A helical minibinder on the hydrophobic face of an SCP2 domain

The surface covered by the binder was a largely nonpolar stretch of an SCP2 domain-containing protein from an unclassified Chloroflexota bacterium. Helices, strands and loops lined it with methionine, aliphatic and aromatic side chains, and a few basic residues stood at one end. The 63-residue binder laid its first helix along this surface, with a few additional contacts from its second. All structures and binding outcomes described here were computed, and none came from an assay.

Target sequence: MAEELTIEELMKRMPKAFLPEKAQGVEAVIQFHFTGGEAGDWYAAIAGGACSVDRGRRDNPTLAVTVDEQDWISIIGGKLNAMSAFAEQRLKLKGDLGLAMKMMGYFKL

Starting binder sequence: DEEEERERRLAARVILVLIIITLAIVLIILRDRGGEDNGEEVERLRRMLRKFQEQDEYMRRNA

Folding the sequences together gives this model.
């Protein structure tokens, strides 16, 4: 039985690593624009000490990621090197990089 | 409870990838701006990047 990752699975799992006590008073949105397939737009929102994910687009996201959905699945699954994809412009990231760096403390790695 | 730990690791890998790419971008920006005071900060950020890349590789092998 083959293990297959989907964008829905990856997005819905993001809250599993969230640390509410570290993110009190934080409001942030990570917007994903998945291309090349049917996944479309997804976002992860941090507010009220909680992390939630849903389909759709939020205005003025803190950080926006644009990437082909198969590339993203390959990156997370370990088959495509993230730095290589970034260097080839297959993954694009825009937004508040200072906040992006702080986000490492809001999730259990 | 093996399934729940696997799901947490997938979530953690998403965050690690975002951190790695963010560090790469910051390093590019700092290199472009130059300056004598940036040398220590750049090296510290490079060490952080290597640390997170190693953690991502470890998690990939243990996924």
């Amino acid at each position: 039985m083959a293990e297959e990752l989907t964008i829905e699975e990856l997005m819905k799992r993001m809250p599993k690593a969230f640390l509410p006590e570290k993110a009190q008073g934080v409001e942030a949105v990570i917007q994903f624009h998945f291309t090349g397939g049917e996944a479309g737009d997804w976002y992860a929102a941090i507010a009220g000490g909680a992390c939630s994910v849903d389909r759709g687009r939020r205005d003025n996201p803190t950080l926006a990621v644009t990437v082909d959905e198969q590339d993203w699945i390959s990156i997370i699954g370990g088959k495509l090197n993230a730095m290589s994809a970034f260097a080839e412009q297959r993954l694009k990231l825009k937004g508040d990089l200072g906040l992006a760096m702080k986000m490492m403390g809001y999730f259990k790695l | 409870d093996e399934e729940e730990e696997r799901e947490r690791r997938l979530a953690a890998r998403v965050i690690l990838v975002l951190i790695i790419i963010t560090l790469a971008i910051v390093l590019i920006i700092l290199r472009d701006r130059g300056g004598e005071d940036n040398g220590e900060e750049v090296e510290r950020l490079r060490r952080m990047l290597r640390k997170f890349q190693e953690q991502d590789e470890y998690m990939r092998r243990n996924a």

Each mutant was made from, and compared with, the parent, meaning the best design up to that point. All mutations were in the binder.

The p.Val14Leu mutant showed reduced predicted binding and was set aside. Binder Val14 had rested against target Met14 and Ile76, whereas the leucine mutant could not be placed on the target with confidence. Leucine branches one carbon farther from the backbone than valine, and that shape may have suited the space poorly.

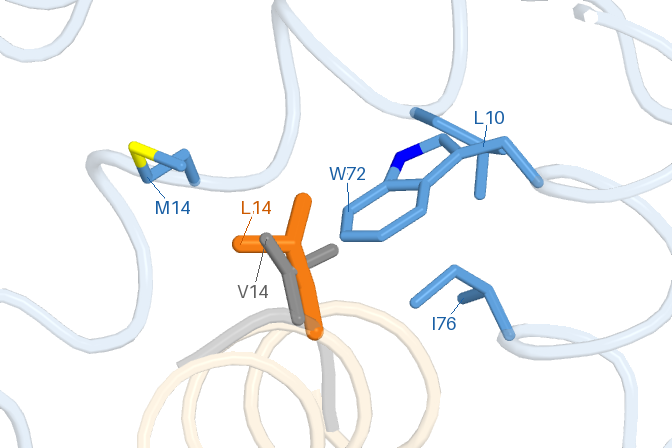
The p.Val14Leu site with target Leu10, Met14, Trp72 and Ile76, showing the old side chain in gray, the new one in orange and target residues in blue. Each close-up shows one of several predicted models, with close polar atoms joined by dashes; the text counts only contacts that most of the models share.

Grafting p.Leu16Glu and p.Leu18Phe onto the parent loosened its predicted grip, and the pair was dropped. In the first helix, Leu16 had met target Leu109, and Leu18 had met target Ile30 and Trp72. The mutant had no reliable pose. A charge beside a nonpolar partner or a rigid ring in a confined space could each have been responsible.

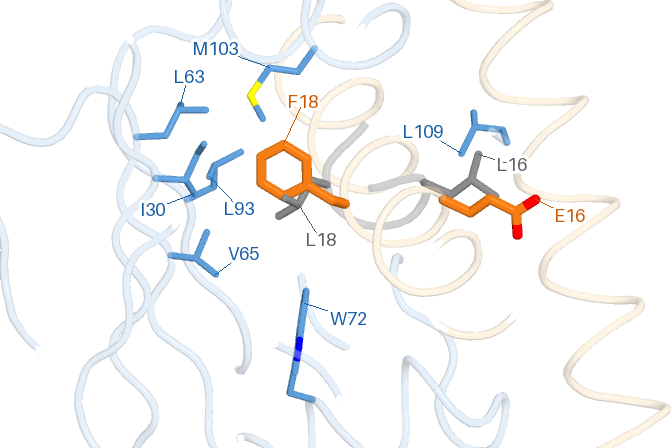
The p.Leu16Glu and p.Leu18Phe sites, with target residues including Ile30, Trp72 and Leu109.

In the p.Leu10Val mutant, the modelled association was stronger, and this became the parent. Binder Leu10 had only grazed target Leu5 and Ile76, while the shorter valine settled against target Arg13. That snugger fit may explain the gain, which came although binder Leu16 and Gln55 lost, respectively, their packing and hydrogen bond with target Leu109.

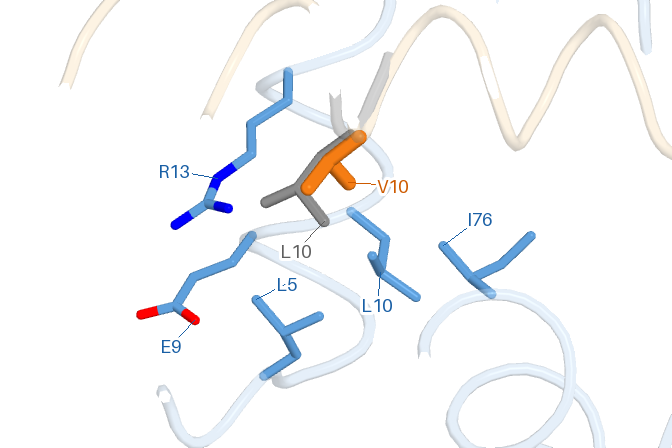
The p.Leu10Val site, with target Leu5, Glu9, Leu10, Arg13 and Ile76.

The mutant combining p.Gln55Arg and p.Arg60Glu was predicted to be roughly affinity-preserving, and the parent was kept. On the second helix, Gln55 had brushed target Leu109 and Arg60 had lain against target Gly78. Neither replacement made a lasting contact, and the binder adopted a different pose. The original contacts were probably minor, though the shift complicated the comparison.

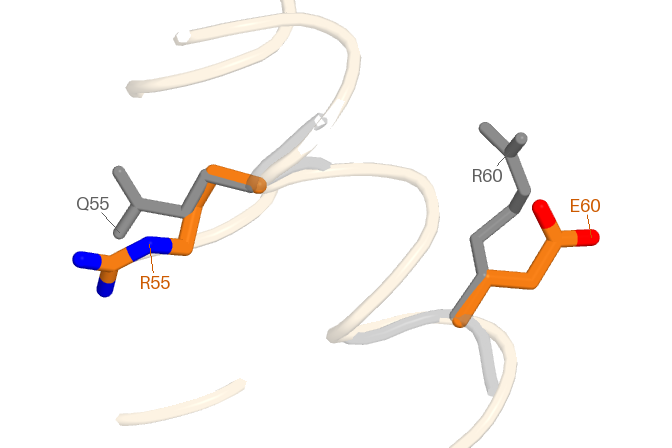
The p.Gln55Arg and p.Arg60Glu sites, with the old binder laid onto the new pose and no target residue near enough to draw.

The mutant carrying p.Val17Ile and p.Leu18Ala showed greatly reduced predicted binding and was discarded. Binder Val17 had nestled among target Trp72, Ile75, Ile76 and Ala82, and Leu18 had reached target Ile30. No dependable pose remained. Isoleucine may have crowded an enclosed site, or alanine may have left a cavity, but the two effects were not separated.

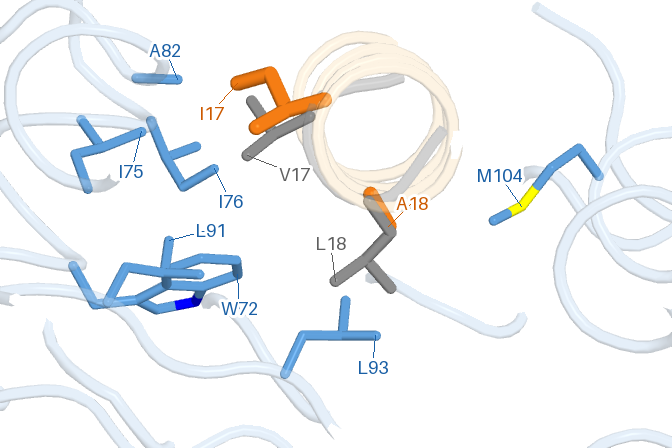
The p.Val17Ile and p.Leu18Ala sites, with the mutant laid onto the earlier design's pose near target residues including Trp72, Ile75, Ile76 and Ala82.

Introducing p.Ala24Gly loosened the predicted grip, so alanine stayed. Its methyl group had fitted against target Met83 and Phe86, whereas glycine scarcely reached Met83. Binder Val17, Leu18 and Ile21 also lost contacts, with target Ala82, Ile30 and Met83 respectively. The return of the Leu16 and Gln55 contacts with target Leu109 did not compensate. Both the missing methyl and glycine's weak helix-forming tendency plausibly contributed.

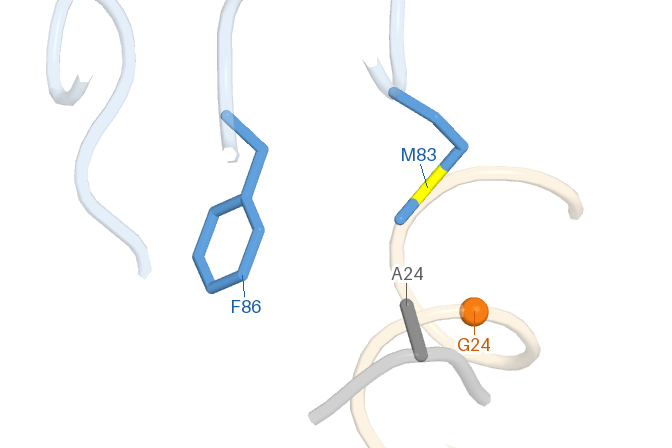
The p.Ala24Gly site, with target Met83 and Phe86.

With p.Val17Leu and p.Leu18Trp, the modelled association was weaker than the parent's, and neither was kept. The binder took up another pose, in which Leu17 met target Met104 instead of the cluster around Trp72, and Trp18 met target Phe32 and Trp72 instead of Ile30. The added bulk was probably accommodated only by displacing the helix.

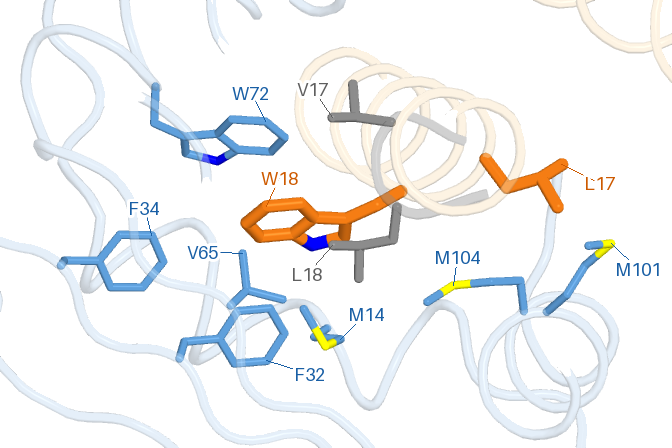
The p.Val17Leu and p.Leu18Trp sites, with target residues including Phe32, Trp72 and Met104.

The p.Ile15Leu mutant was predicted to be strongly affinity-lowering and was rejected. Binder Ile15 had sat against target Met104, Phe107 and Leu109, but with leucine the complex could not be modelled confidently. Since the two residues are isomers with similar hydrophobicity, the result pointed to shape, particularly the position of the branch.

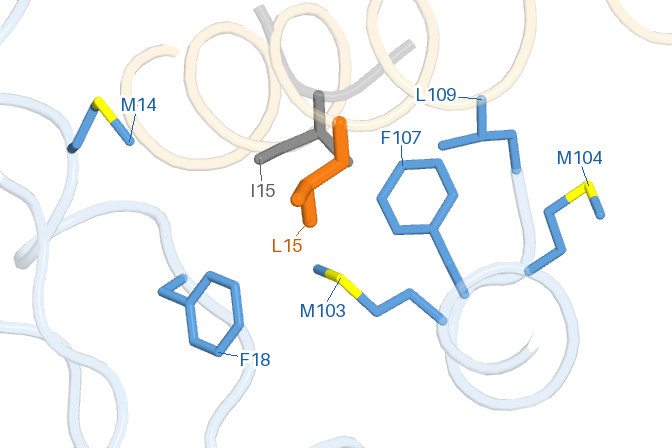
The p.Ile15Leu site, with target residues including Met104, Phe107 and Leu109.

The mutant carrying p.Ala11Gly and p.Met59Leu showed improved predicted binding and became the parent. Ala11 had pressed on target Arg13 and Met14, whereas glycine only skimmed these and Ala17. On the second helix, Leu59 lightly touched target Leu109, where methionine had made no lasting contact. Binder Glu7 gained a salt bridge to target Arg13, and Leu16 and Gln55 recovered their contacts with target Leu109. Removing the methyl may have let the helix seat better, but neither mutation was tested alone.

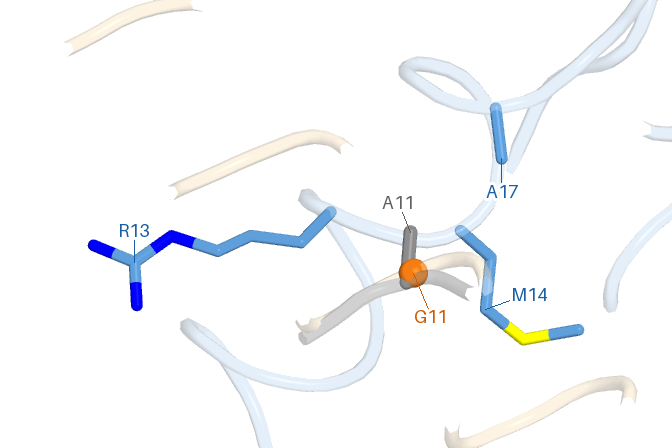
The p.Ala11Gly site, with target Arg13, Met14 and Ala17.

Grafting p.Val14Ile, p.Asp56His and p.Arg60Glu onto the parent left its predicted grip about the same, and the set was not adopted. Ile14 kept valine's partners and added target Leu10 and Trp72. His56 brushed target Ile75, and Glu60 lay against target Gly78 as arginine had. Elsewhere, binder Ile15 and Leu18 gained packing while binder Arg13 and Gln55 lost some. Unlike leucine at position 14, isoleucine retained valine's branch at the beta carbon, which may be why it was tolerated.

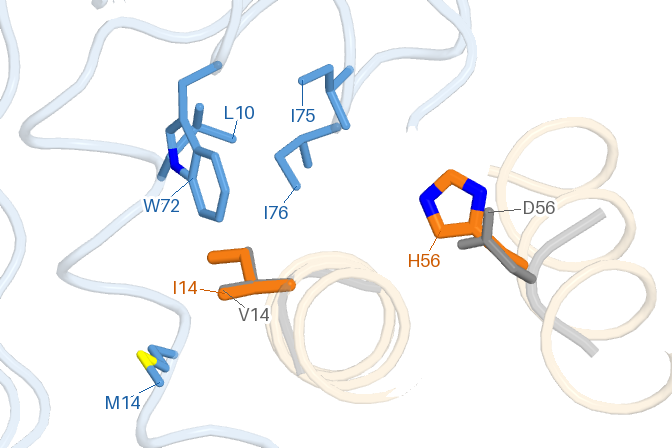
The p.Val14Ile and p.Asp56His sites, with target Leu10, Met14, Trp72, Ile75 and Ile76.

In the p.Ile19Leu mutant, the modelled association was about as strong as before, and the parent stood. Leucine preserved the contact with target Met104 and added Met101, while binder Leu18 gained target Trp72. Flexible methionine partners may have let this position accept either isomer.

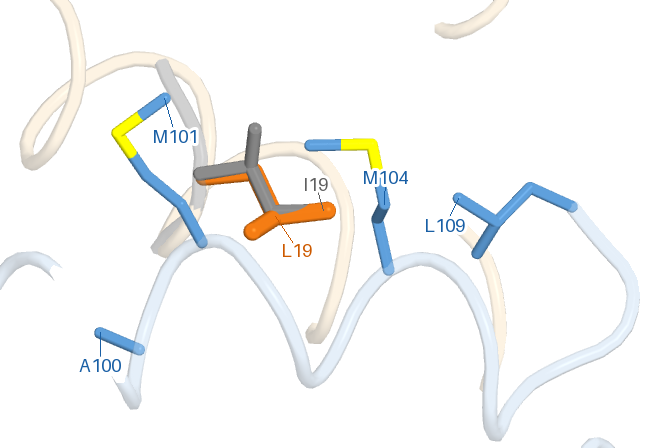
The p.Ile19Leu site, with target Ala100, Met101, Met104 and Leu109.

The combination of p.Val14Ile, p.Ile15Val and p.Leu49Met was predicted to be affinity-enhancing, and all three were carried forward. Ile14 added target Trp72 to valine's contacts. Val15 kept target Met103, Phe107 and Leu109 and gained Met14. Position 49, on the second helix, had no steady partner before or after. Binder Leu18 lost target Ile30, and binder Met48 lost target Met104. Redistributing volume between two beta-branched neighbors may have improved the fit, although no single mutation could be credited.

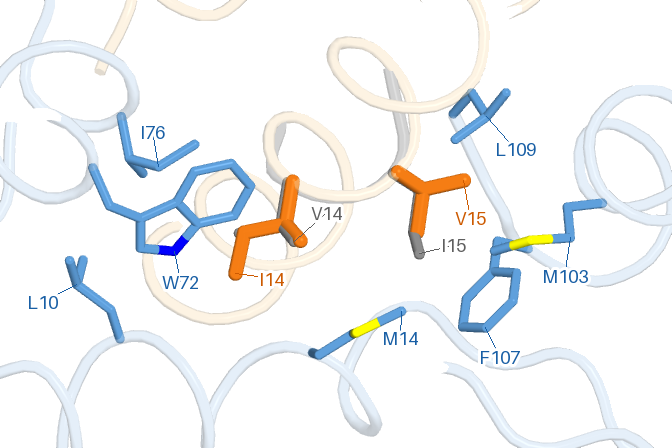
The p.Val14Ile and p.Ile15Val sites, with target residues including Met14, Trp72, Met103, Phe107 and Leu109.

The p.Gln55Arg mutant showed essentially unchanged predicted binding and was not retained. Arginine, like glutamine, hydrogen-bonded to the backbone of target Leu109, though it no longer packed against that residue. Either polar side chain apparently served at this edge of the interface.

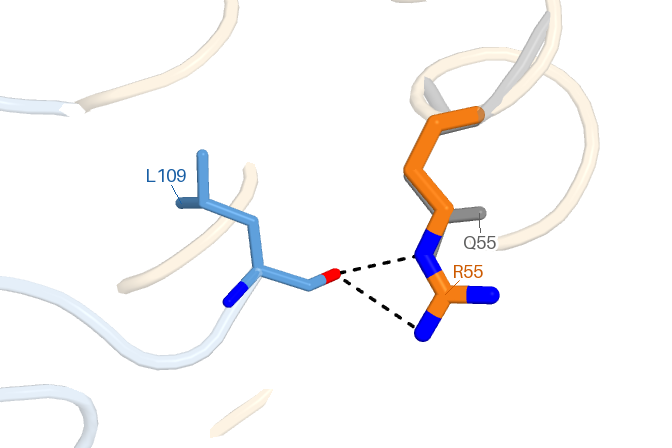
The p.Gln55Arg site, with target Leu109.

Introducing p.Val10Leu and p.Leu59Pro greatly loosened the predicted grip, and both were discarded. Binder Leu10 touched target Leu10 as well as Arg13, and Val17 gained target Ile76. Pro59, however, lost the light contact with target Leu109, and neighboring Arg60 left target Gly78. Proline lacks the amide hydrogen that a helix uses and may have distorted the second helix. Leucine at position 10 had already compared poorly with valine, so both could have contributed.

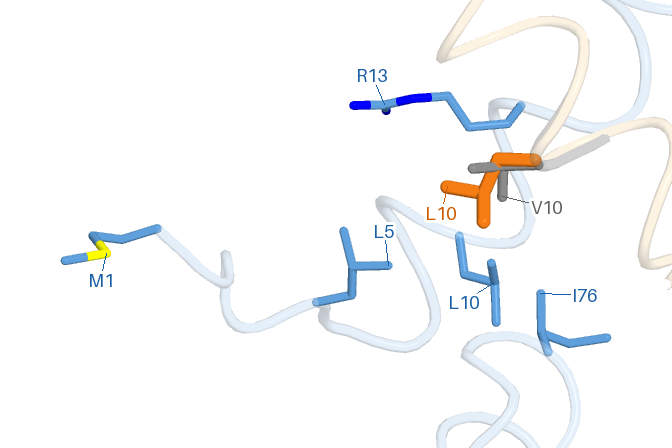
The p.Val10Leu site, with target Met1, Leu5, Leu10, Arg13 and Ile76.

In the p.Glu36Asp mutant, the modelled association was about as strong as in the parent, which was kept. Neither acid at this second-helix position made lasting contact with the target, so shortening the side chain while keeping its charge presumably altered little.

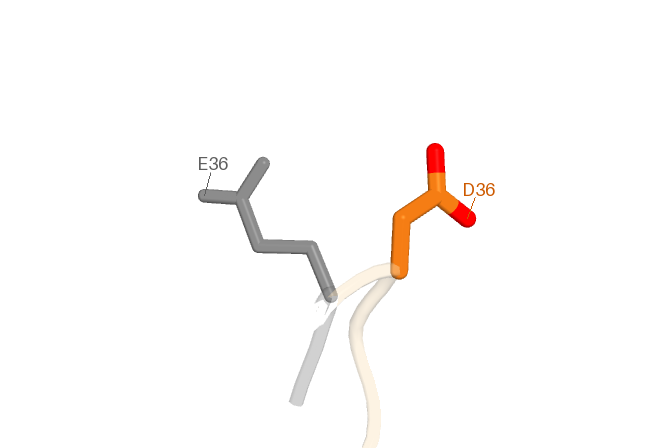
The p.Glu36Asp site, with no target residue near enough to draw.

The mutant combining p.Ile25Thr and p.Asp56His was predicted to be affinity-lowering and was dropped. Binder Ile25 had spanned target Phe86, Leu93 and Leu97, whereas the smaller, polar threonine retained only Leu97. His56 grazed target Ile75 and Ile76. Binder Ile14 and Val17 gained packing, while Ile21 and Gln55 lost some. Threonine was the likelier cause, since His56 had appeared earlier in a neutral combination, but it was not isolated.

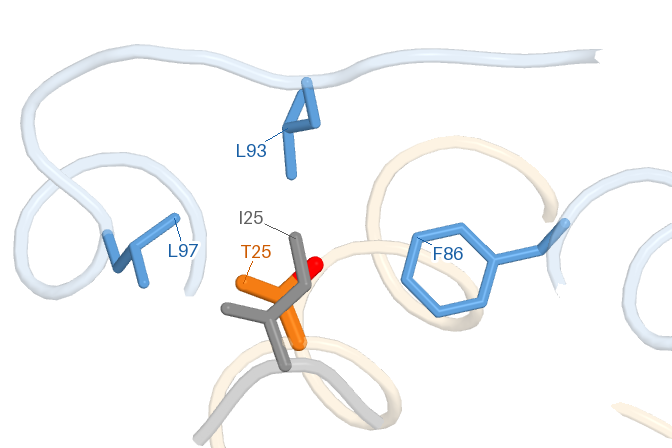
The p.Ile25Thr site, with target Phe86, Leu93 and Leu97.

The best design overall therefore carried p.Leu10Val, p.Ala11Gly, p.Val14Ile, p.Ile15Val, p.Leu49Met and p.Met59Leu. It was predicted to bind far better than the starting design, and its interface was modelled with confidence.

Final binder sequence: DEEEERERRVGARIVLVLIIITLAIVLIILRDRGGEDNGEEVERLRRMMRKFQEQDEYLRRNA

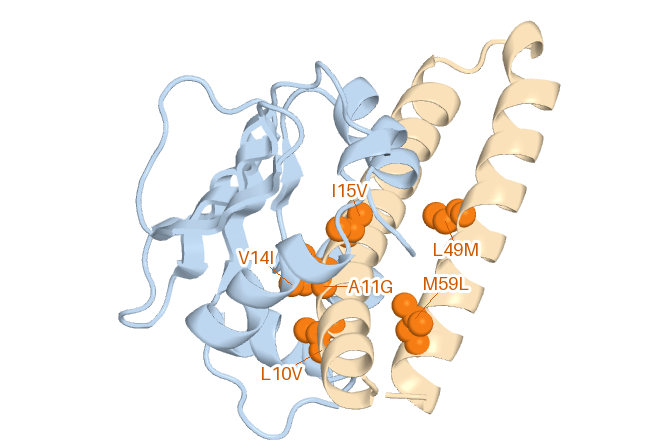
The whole final complex, with the target in pale blue, the binder in pale orange and side chains that differ from the start as orange spheres.

Taken together, the predictions favored a helix with a continuous nonpolar face of closely fitted side chains. Binder positions 14 and 15 preferred beta-branched residues, best as isoleucine and valine, facing target Met14, Trp72 and Ile76 on one side and Met103, Phe107 and Leu109 on the other. Valine suited position 10, and glycine at 11 did well together with leucine at 59. Val17 and Leu18 were best left alone, as every mutant altering them fared worse. Farther along, Ala24 and Ile25 covered the region around target Phe86, as did the untested Ile21, while position 19 accepted isoleucine or leucine.

At the margins, binder Glu7 formed a salt bridge with target Lys16, and binder Arg8, Arg13 and Gln55 hydrogen-bonded to the target backbone. Positions 36, 55 and 60 tolerated the polar replacements tried. The predictions disfavored leucine at 10, 14 or 15 and glycine at 24. On the weaker evidence of combined mutations, they also argued against charged or polar residues at 16 and 25, aromatic bulk at 18 and proline at 59.